User: How does this nanobody sit on its target, a DUF45 domain-containing protein from Desulfatirhabdium butyrativorans?

Target: MNTFSSDQLTIVREAASMAEELVHEHHRLSGASGKMPRYDLRTLAELQPHEIADGPLAQVIRYEARPTSRMLGSATFDFYTICLQDHRILEVMKEHPQMKLFPFILYLVVHELIHIARFGKFLQYYEAGEEKRLAEEKRVHEITRTILDRLRLEGLSEILAFSDRLLLSIDQLAVTQKPS

Starting nanobody: QVQLVESGGGSVQAGGSLRLSCAASGNTRRIIIMGWFRQAPGKEREGVAALATFNDDTYYADSVKGRFTVSLDNAKNTVYLQMNSLKPEDTALYYCAAEVPKYTSSGPRIDFTEYWGQGTQVTVSA

Predicted complex (target, then binder):
Amino acid sequence: MNTFSSDQLTIVREAASMAEELVHEHHRLSGASGKMPRYDLRTLAELQPHEIADGPLAQVIRYEARPTSRMLGSATFDFYTICLQDHRILEVMKEHPQMKLFPFILYLVVHELIHIARFGKFLQYYEAGEEKRLAEEKRVHEITRTILDRLRLEGLSEILAFSDRLLLSIDQLAVTQKPS
Amino acid sequence: QVQLVESGGGSVQAGGSLRLSCAASGNTRRIIIMGWFRQAPGKEREGVAALATFNDDTYYADSVKGRFTVSLDNAKNTVYLQMNSLKPEDTALYYCAAEVPKYTSSGPRIDFTEYWGQGTQVTVSA
């Protein structure tokens, strides 16, 4: 599977940094008082086997975090990772040359950060069935467009047109595994 | 790949104040918990205060609530422990700790790697 090159990773980090700023600004303007949930962004070379998928362009995986600190040892919290699927992203870019890496990663990371910010609603809708999952994806897409439509970024319109065609296939949100 | 350097320890009389600092360097982006522990002679190490870097959550041991405050300066990657109304019982070696996610399994849980400073001595005389 193809991974991002060193030059491409620089672009990915820059786009992710911009995505964080845009989502934080949106969150602030909406009157939210808490910090956004902390996430980790990882690319294919960093992914574990279960974090790699053949369909989606990105996944959000929610882990149950158990800190080793005794002060937090009995407490658990949700920890999120955005798992970029380099191989799929690069395939799409090869098939659709108008889709450039910077605006593509910007869209993907904004989209996934909005899912993370809405985690409680996402979990509730995910368990409630496909109809409510579809409604949540539509809502996240609308918020993502609201954030991004204010930009005059070269290449972004091509990304937004592509994402409209792929509404439910862009990402695969993996709710953490059931306890076994 | 995370290094922690504590400073600010020293001797003070009961009722006094000290501020401890812990500067983090290296791969600090993935630190999700920072905190302070202490160990007095002949006692087990105990947690004092901690914060989650991703929200406003903080923790304080009952023995220090209302007297100690933990805070974070994200720009400097530095966590502080403001210690007020110090008591002789607060005499200990104070350690800074940071926790970083460890991606080693396919299960629903994530473990952490802990990084520790070398400690800074706080001595409170009666």
């Amino acid at each position: 599977m193809n991974t991002f090159s060193s030059d491409q990773l620089t672009i990915v980090r820059e786009a992710a940094s911009m995505a964080e700023e845009l989502v934080h600004e949106h969150h602030r303007l909406s009157g939210a008082s808490g910090k956004m949930p902390r996430y980790d962004l990882r690319t294919l070379a960093e992914l574990q086997p279960h974090e790699i998928a053949d369909g989606p362009l990105a996944q959000v995986i929610r882990y149950e975090a158990r800190p080793t600190s005794r002060m937090l040892g009995s407490a658990t919290f949700d920890f999120y990772t955005i798992c970029l699927q380099d191989h799929r992203i690069l395939e799409v870019m090869k098939e659709h040359p108008q889709m450039k890496l910077f605006p593509f990663i910007l869209y993907l990371v904004v989209h996934e950060l909005i899912h993370i910010a809405r985690f409680g609603k996402f979990l509730q809708y995910y368990e409630a069935g496909e109809e409510k999952r579809l409604a949540e994806e539509k809502r996240v897409h609308e918020i993502t467009r609201t954030i991004l439509d204010r930009l005059r970024l070269e290449g972004l319109s091509e990304i937004l047109a592509f994402s409209d065609r792929l509404l439910l296939s862009i990402d695969q949100l993996a709710v953490t595994q059931k306890p076994s | 790949q995370v290094q922690l350097v504590e400073s600010g320890g020293g001797s003070v009389q009961a009722g006094g104040s000290l501020r401890l600092s812990c500067a983090a360097s290296g791969n600090t982006r993935r630190i999700i918990i920072m905190g302070w522990f202490r160990q007095a002679p002949g006692k087990e190490r105990e947690g004092v205060a901690a914060l989650a870097t991703f929200n406003d959550d903080t923790y304080y041991a009952d023995s220090v609530k209302g007297r100690f405050t933990v805070s974070l300066d994200n720009a400097k990657n530095t966590v502080y422990l403001q210690m007020n109304s110090l008591k002789p019982e607060d005499t200990a070696l104070y350690y800074c700790a940071a926790e970083v996610p460890k991606y080693t399994s396919s299960g629903p849980r994530i473990d952490f790697t802990e990084y520790w400073g070398q400690g800074t001595q706080v001595t409170v005389s009666a």

Model: The structures and binding effects here, however plausible, are computed rather than measured. Numbering is sequential along each chain, with no antibody scheme.

The binder's CDR3 runs along the target's strand at Tyr63 to Ala65, with Ile110 against target Tyr63, Ala65 and Phe79. In CDR1, Arg29 and Arg30 pair with the target's Glu20, Asp40 and Glu46. CDR2 and the framework cover target Met71 and Leu72.

User: Does Ile110→Leu weaken or strengthen the association?

Model: Neither, by prediction, so the starting design remains the running best. Leucine keeps the packing on target Tyr63, Ala65 and Phe79 and the backbone hydrogen bond to Glu64. The patch seems to accept either branching pattern.

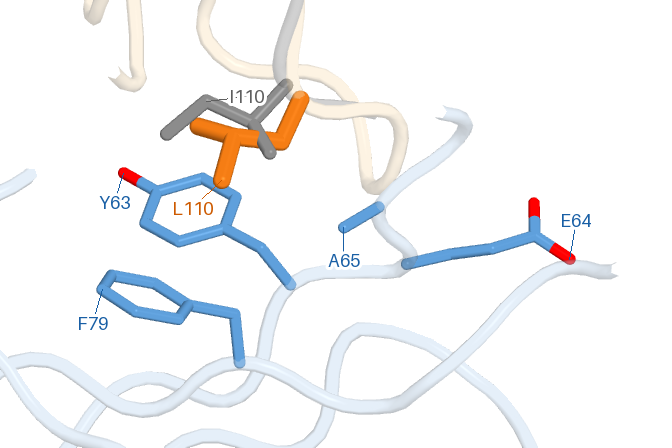
Ile110→Leu beside target Tyr63, Glu64, Ala65 and Phe79, with the old side chain gray, the new one orange and target residues blue. In every panel, a dashed line is a polar contact in that particular model; only those that persist from model to model count as bonds in the text.

User: Should I prioritize Glu99→Asp?

Model: There is no particular reason to; predicted binding is about the same. The binder's Glu99 hydrogen-bonds to target Thr68 and Ser69, whereas the shorter aspartate makes no lasting contact. The pose shifts, and binder Arg30 trades target Asp40 for other contacts. Glu99's bonds appear dispensable, but the mutation is not kept.

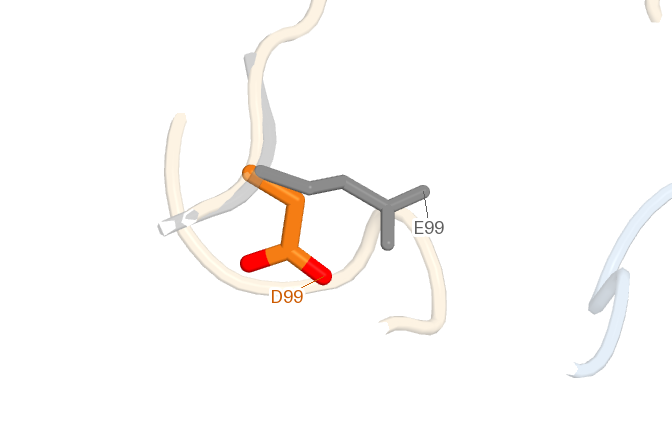
Glu99→Asp, with the old binder laid onto the new pose and no target residue close enough to draw.

User: Would Ile32→Phe + Tyr103→Pro + Pro108→His be a gain or a loss?

Model: A predicted loss. The binder's Tyr103 hydrogen-bonds to target Asp40 and Gln48 and packs on Arg42, Tyr63 and Phe79; proline offers only a backbone bond to Arg42. Phe32 adds contact with target Arg38, and His108 with the target's tail. Losing the tyrosine may outweigh these additions, though this variant cannot separate the effects.

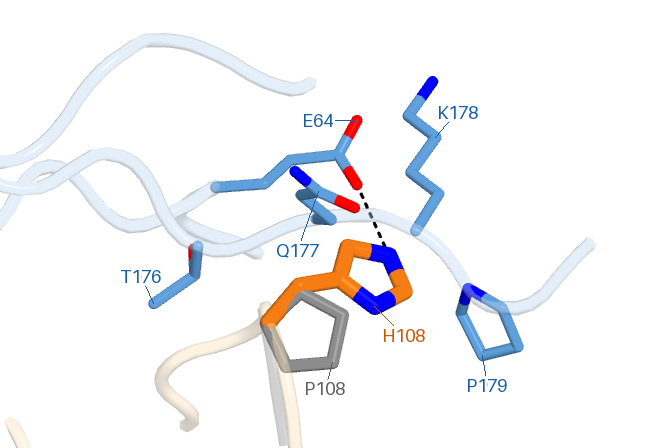
Pro108→His with target Glu64 and Thr176 to Pro179.

User: Does binding survive Ala50→Tyr + Glu99→Arg + Arg109→Trp intact?

Model: No, it is predicted to weaken. Trp109 still touches target Glu64 but cannot make arginine's salt bridge to it. Tyr50 contacts target Leu72 instead of Met71, while Arg99 holds on to Thr68 but lets go of Ser69. The missing charge pair or the added bulk could be responsible.

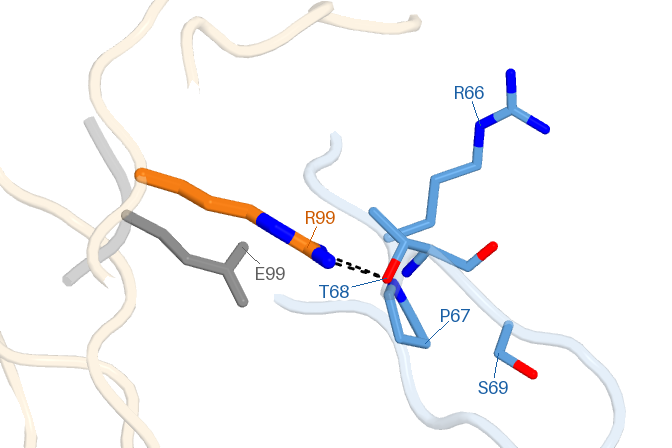
Glu99→Arg with target Arg66, Pro67, Thr68 and Ser69.

User: How does binding shift, if at all, with Tyr103→Arg?

Model: The prediction shifts sharply downward, and no reliable pose emerges. This isolates the binder's Tyr103, whose ring packs on target Arg42, Tyr63 and Phe79. Arginine probably replaces that flat surface poorly and would bring positive charge near Arg42.

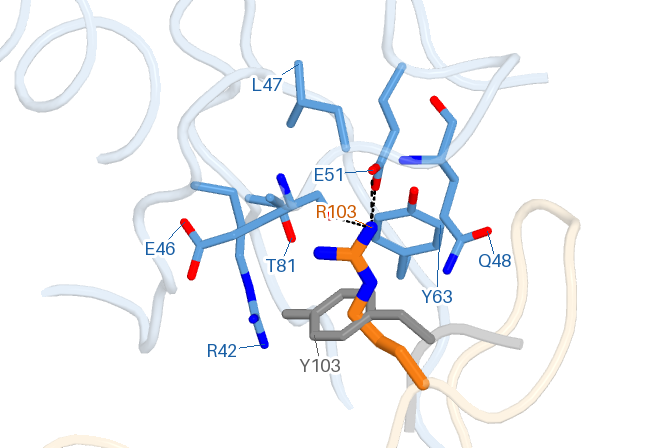
Tyr103→Arg among target Arg42, Glu46, Gln48, Glu51 and Tyr63.

User: Is Arg29→Leu + Asp56→Glu + Tyr103→Arg a gain-of-affinity combination?

Model: No, predicted affinity drops steeply, without a trustworthy pose. Leucine cannot keep Arg29's salt bridge to target Glu20, and binder Asp56 only grazes target Lys35 to begin with. Tyr103→Arg is this damaging alone, so little can be inferred about its companions.

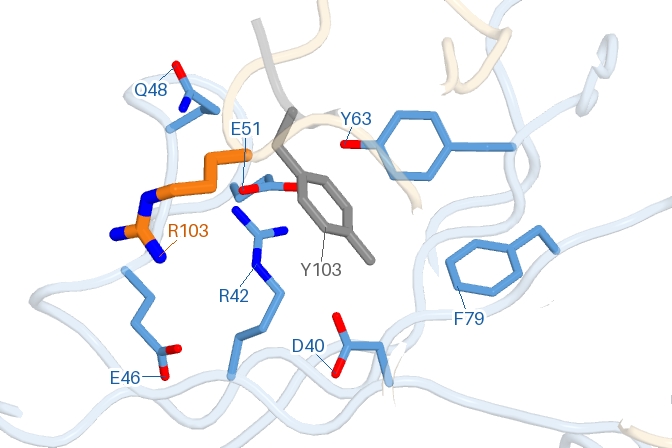
Tyr103→Arg, with the variant laid onto the earlier pose, near target Asp40, Arg42, Tyr63 and Phe79.

User: Does Arg29→Leu + Pro101→Glu + Phe112→His weaken or strengthen the association?

Model: It weakens it greatly in the prediction, leaving the binder's placement uncertain. Binder Pro101 rests on target Phe79, and Phe112 on Ala65 to Pro67. Polar replacements plausibly suit these largely nonpolar surfaces badly, but Arg29's charge also disappears, so the cause is unresolved.

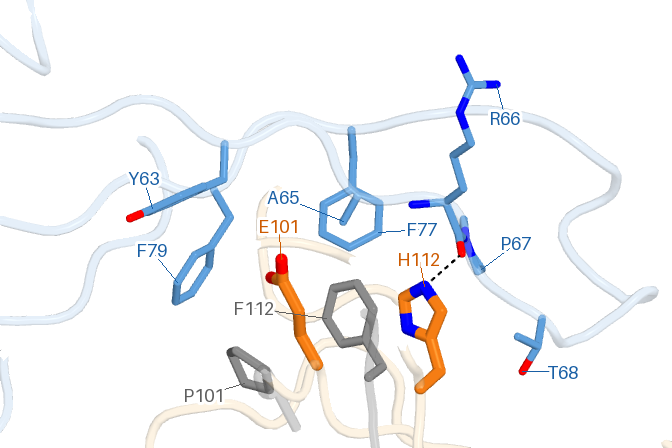
Phe112→His and Pro101→Glu near target Ala65, Arg66, Pro67, Phe77 and Phe79.

User: Should I prioritize Arg30→His + Gly107→Lys + Ile110→Leu?

Model: Yes, predicted binding rises, and this becomes the running best. His30 replaces arginine's salt bridges to target Asp40 and Glu46 with hydrogen bonds, while binder Arg29 now pairs with Glu46, despite approaching target Arg13. Leu110 adds a backbone bond to target Arg66, and Lys107, like the glycine, only brushes Tyr63. Leu110 is neutral alone, which hints at the other mutations or the combination.

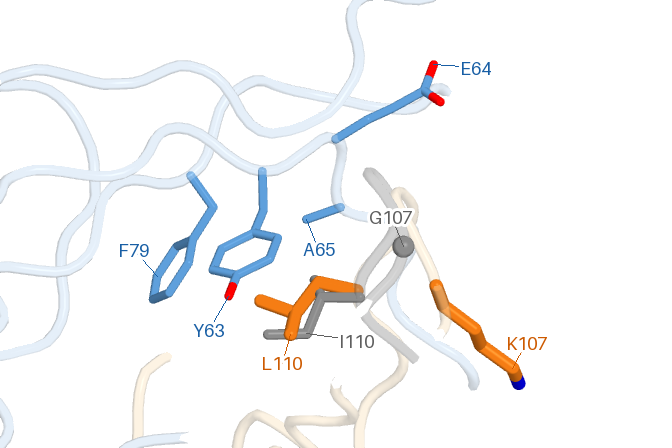
Ile110→Leu and Gly107→Lys with target Tyr63, Glu64, Ala65 and Phe79.

User: On that design, would Pro108→Gln be a gain or a loss?

Model: A computed gain, and it joins the running best. Pro108 makes only glancing contacts in this background, whereas Gln108 forms a backbone hydrogen bond with target Glu64. Binder Tyr103 also gains a bond to target Thr81. A more flexible loop may settle better here, although proline makes the same Glu64 bond in the starting design, so the bond does not require glutamine.

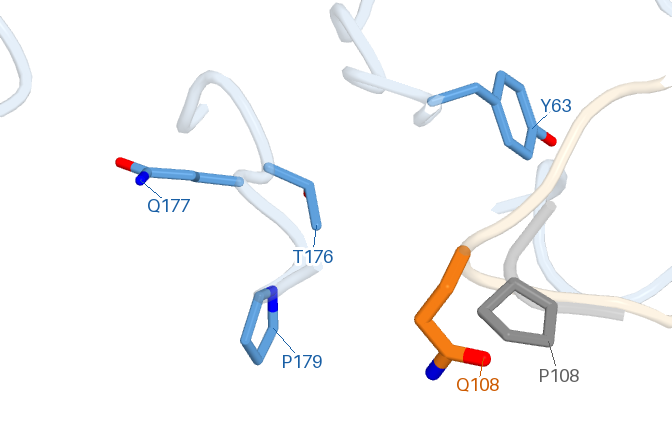
Pro108→Gln near target Tyr63, Thr176, Gln177 and Pro179.

User: Does binding survive Asp57→Gln + Tyr59→His + Lys107→Leu intact?

Model: No, modelled binding is far weaker. Gln57 loosens the aspartate's contact with target Lys35 and removes a complementary charge, and binder Tyr103 loses its backbone bond to target Gln48. Yet His59 still meets target Leu72, and Leu107 still meets His50. These modest changes do not explain so large a fall.

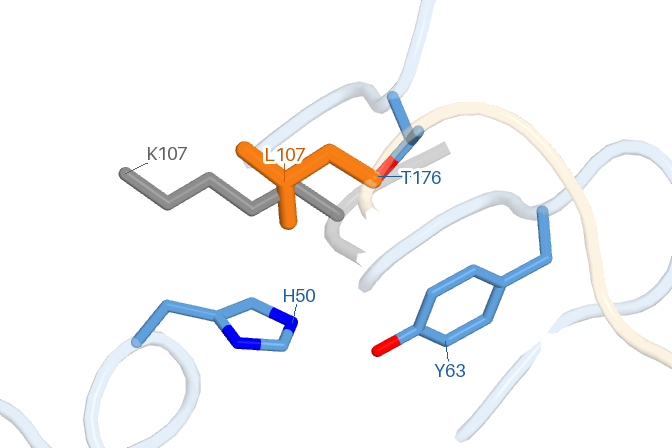
Lys107→Leu near target His50, Tyr63 and Thr176.

User: How does binding shift, if at all, with Arg29→Ser + Thr104→Ser + Glu114→Asp?

Model: Far downward, by prediction, with no dependable pose. Ser29 cannot make arginine's salt bridge to target Glu46, and Asp114 shortens a side chain that hydrogen-bonds to target Thr68. Binder Thr104 only skims target Gln48 and His50. Arg29 is a suspect, though it is not changed alone.

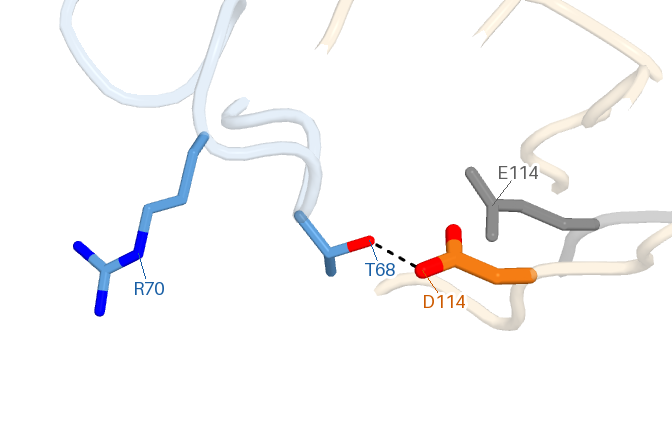
Glu114→Asp with target Thr68 and Arg70.

User: Is Leu110→Tyr a gain-of-affinity substitution?

Model: No, it severely reduces predicted affinity, and the pose becomes unreliable. The binder's Leu110 fits against target Tyr63 and Phe79 while its backbone bonds to Glu64 and Arg66. A long ring with a polar tip probably cannot fit there without disturbing that pairing.

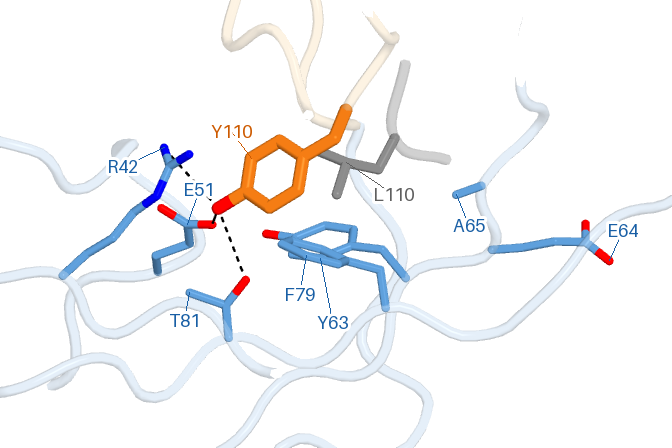
Leu110→Tyr amid target Arg42, Tyr63, Glu64, Ala65 and Phe79.

User: Does Ile32→Asp + Phe54→Arg + Leu110→Ile weaken or strengthen the association?

Model: It strengthens it greatly in the prediction, making this the running best. Asp32 gives up isoleucine's packing on target Asp40 for a salt bridge with Arg38, and still touches Phe79. Phe54 lies against target Glu20, His24 and Tyr39; arginine there forms salt bridges with Glu20 and Asp40 and bonds to Tyr39's backbone. Ile110 regains target Ala65. Matching the target's charges is the likely benefit, though no mutation can be credited individually.

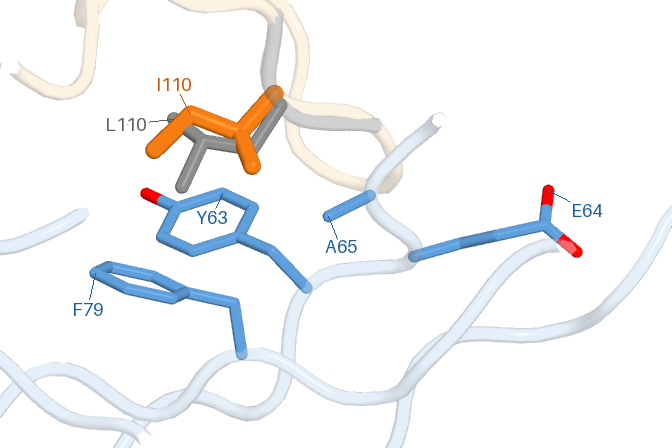
Leu110→Ile with target Tyr63, Glu64, Ala65 and Phe79.

User: Should I prioritize Tyr59→Phe + Ile110→Val + Glu114→Asp?

Model: Not particularly; expected binding is essentially unchanged, and the running best stands. Phe59 keeps target Leu72 and adds Met71, Val110 retains isoleucine's contacts, and Asp114 preserves the salt bridge that Glu114 now makes with target Arg70. Each side chain keeps its basic character, which seems sufficient.

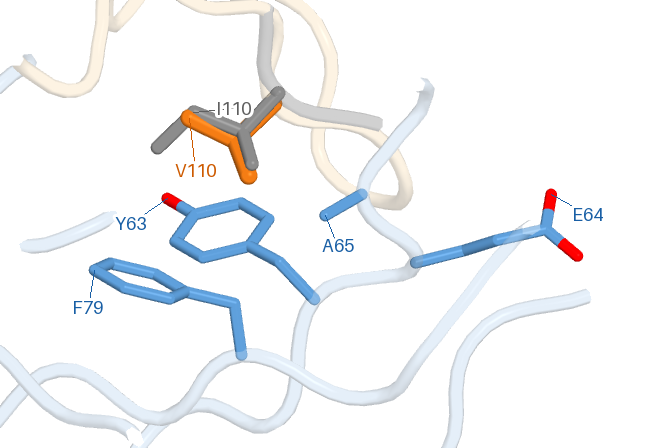
Ile110→Val with target Tyr63, Glu64, Ala65 and Phe79.

User: Would His30→Arg + Arg54→Phe + Lys107→Pro be a gain or a loss?

Model: A loss, as modelled. Phe54 packs on target Arg38 and Phe77, surrendering the salt bridges to Glu20 and Asp40. Arg30 pairs with Asp40 but lacks histidine's bond to Glu46, which binder Arg29 also releases. Pro107 still touches target His50. This fits the idea that the polar network matters, without isolating any part of it.

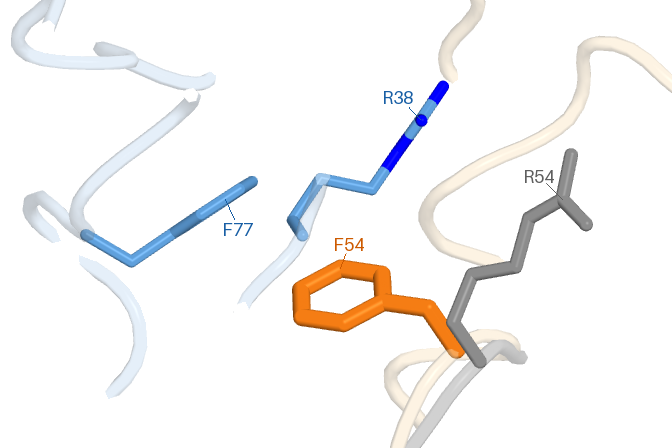
Arg54→Phe, with the old binder laid onto the new pose, beside target Arg38 and Phe77.

User: Which design is best overall?

Model: The one carrying Arg30→His + Ile32→Asp + Phe54→Arg + Gly107→Lys + Pro108→Gln, with isoleucine restored at 110. It is predicted to bind far better than the start, with a confidently modelled interface.

Final nanobody: QVQLVESGGGSVQAGGSLRLSCAASGNTRHIDIMGWFRQAPGKEREGVAALATRNDDTYYADSVKGRFTVSLDNAKNTVYLQMNSLKPEDTALYYCAAEVPKYTSSKQRIDFTEYWGQGTQVTVSA

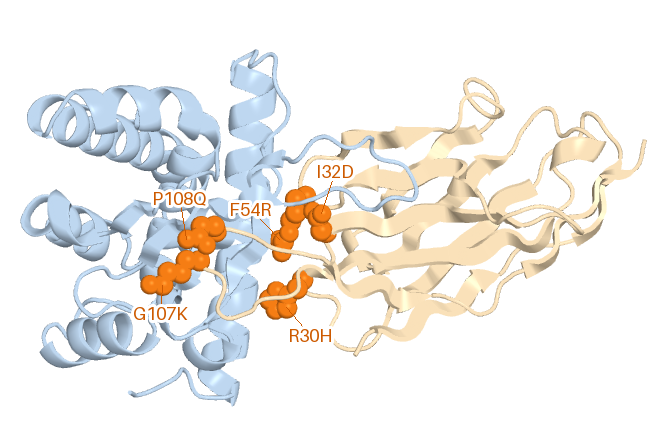
The final complex, with the target pale blue, the binder pale orange and side chains that differ from the start as orange spheres.

User: What does this target want from a binder?

Model: The predictions favor a CDR3 paired backbone to backbone with target Glu64, helped by glutamine rather than proline at binder position 108. Position 110 suits a compact aliphatic residue (isoleucine, leucine or valine) against target Tyr63 and Phe79. Position 103 suits tyrosine, which both packs and hydrogen-bonds.

Around that core, they favor complementary polar groups: binder Arg54 for target Glu20 and Asp40, Asp32 for Arg38, His30 and Arg29 for Glu46, Arg109 for Glu64, and an acid at 114 for Arg70. These preferences rest on combined mutations, so they are less certain.

The clearest things to avoid are arginine at 103 and tyrosine at 110. More tentatively, the predictions argue against removing Arg29, making Pro101 and Phe112 polar, or changing Asp57, Tyr59 and Lys107 together.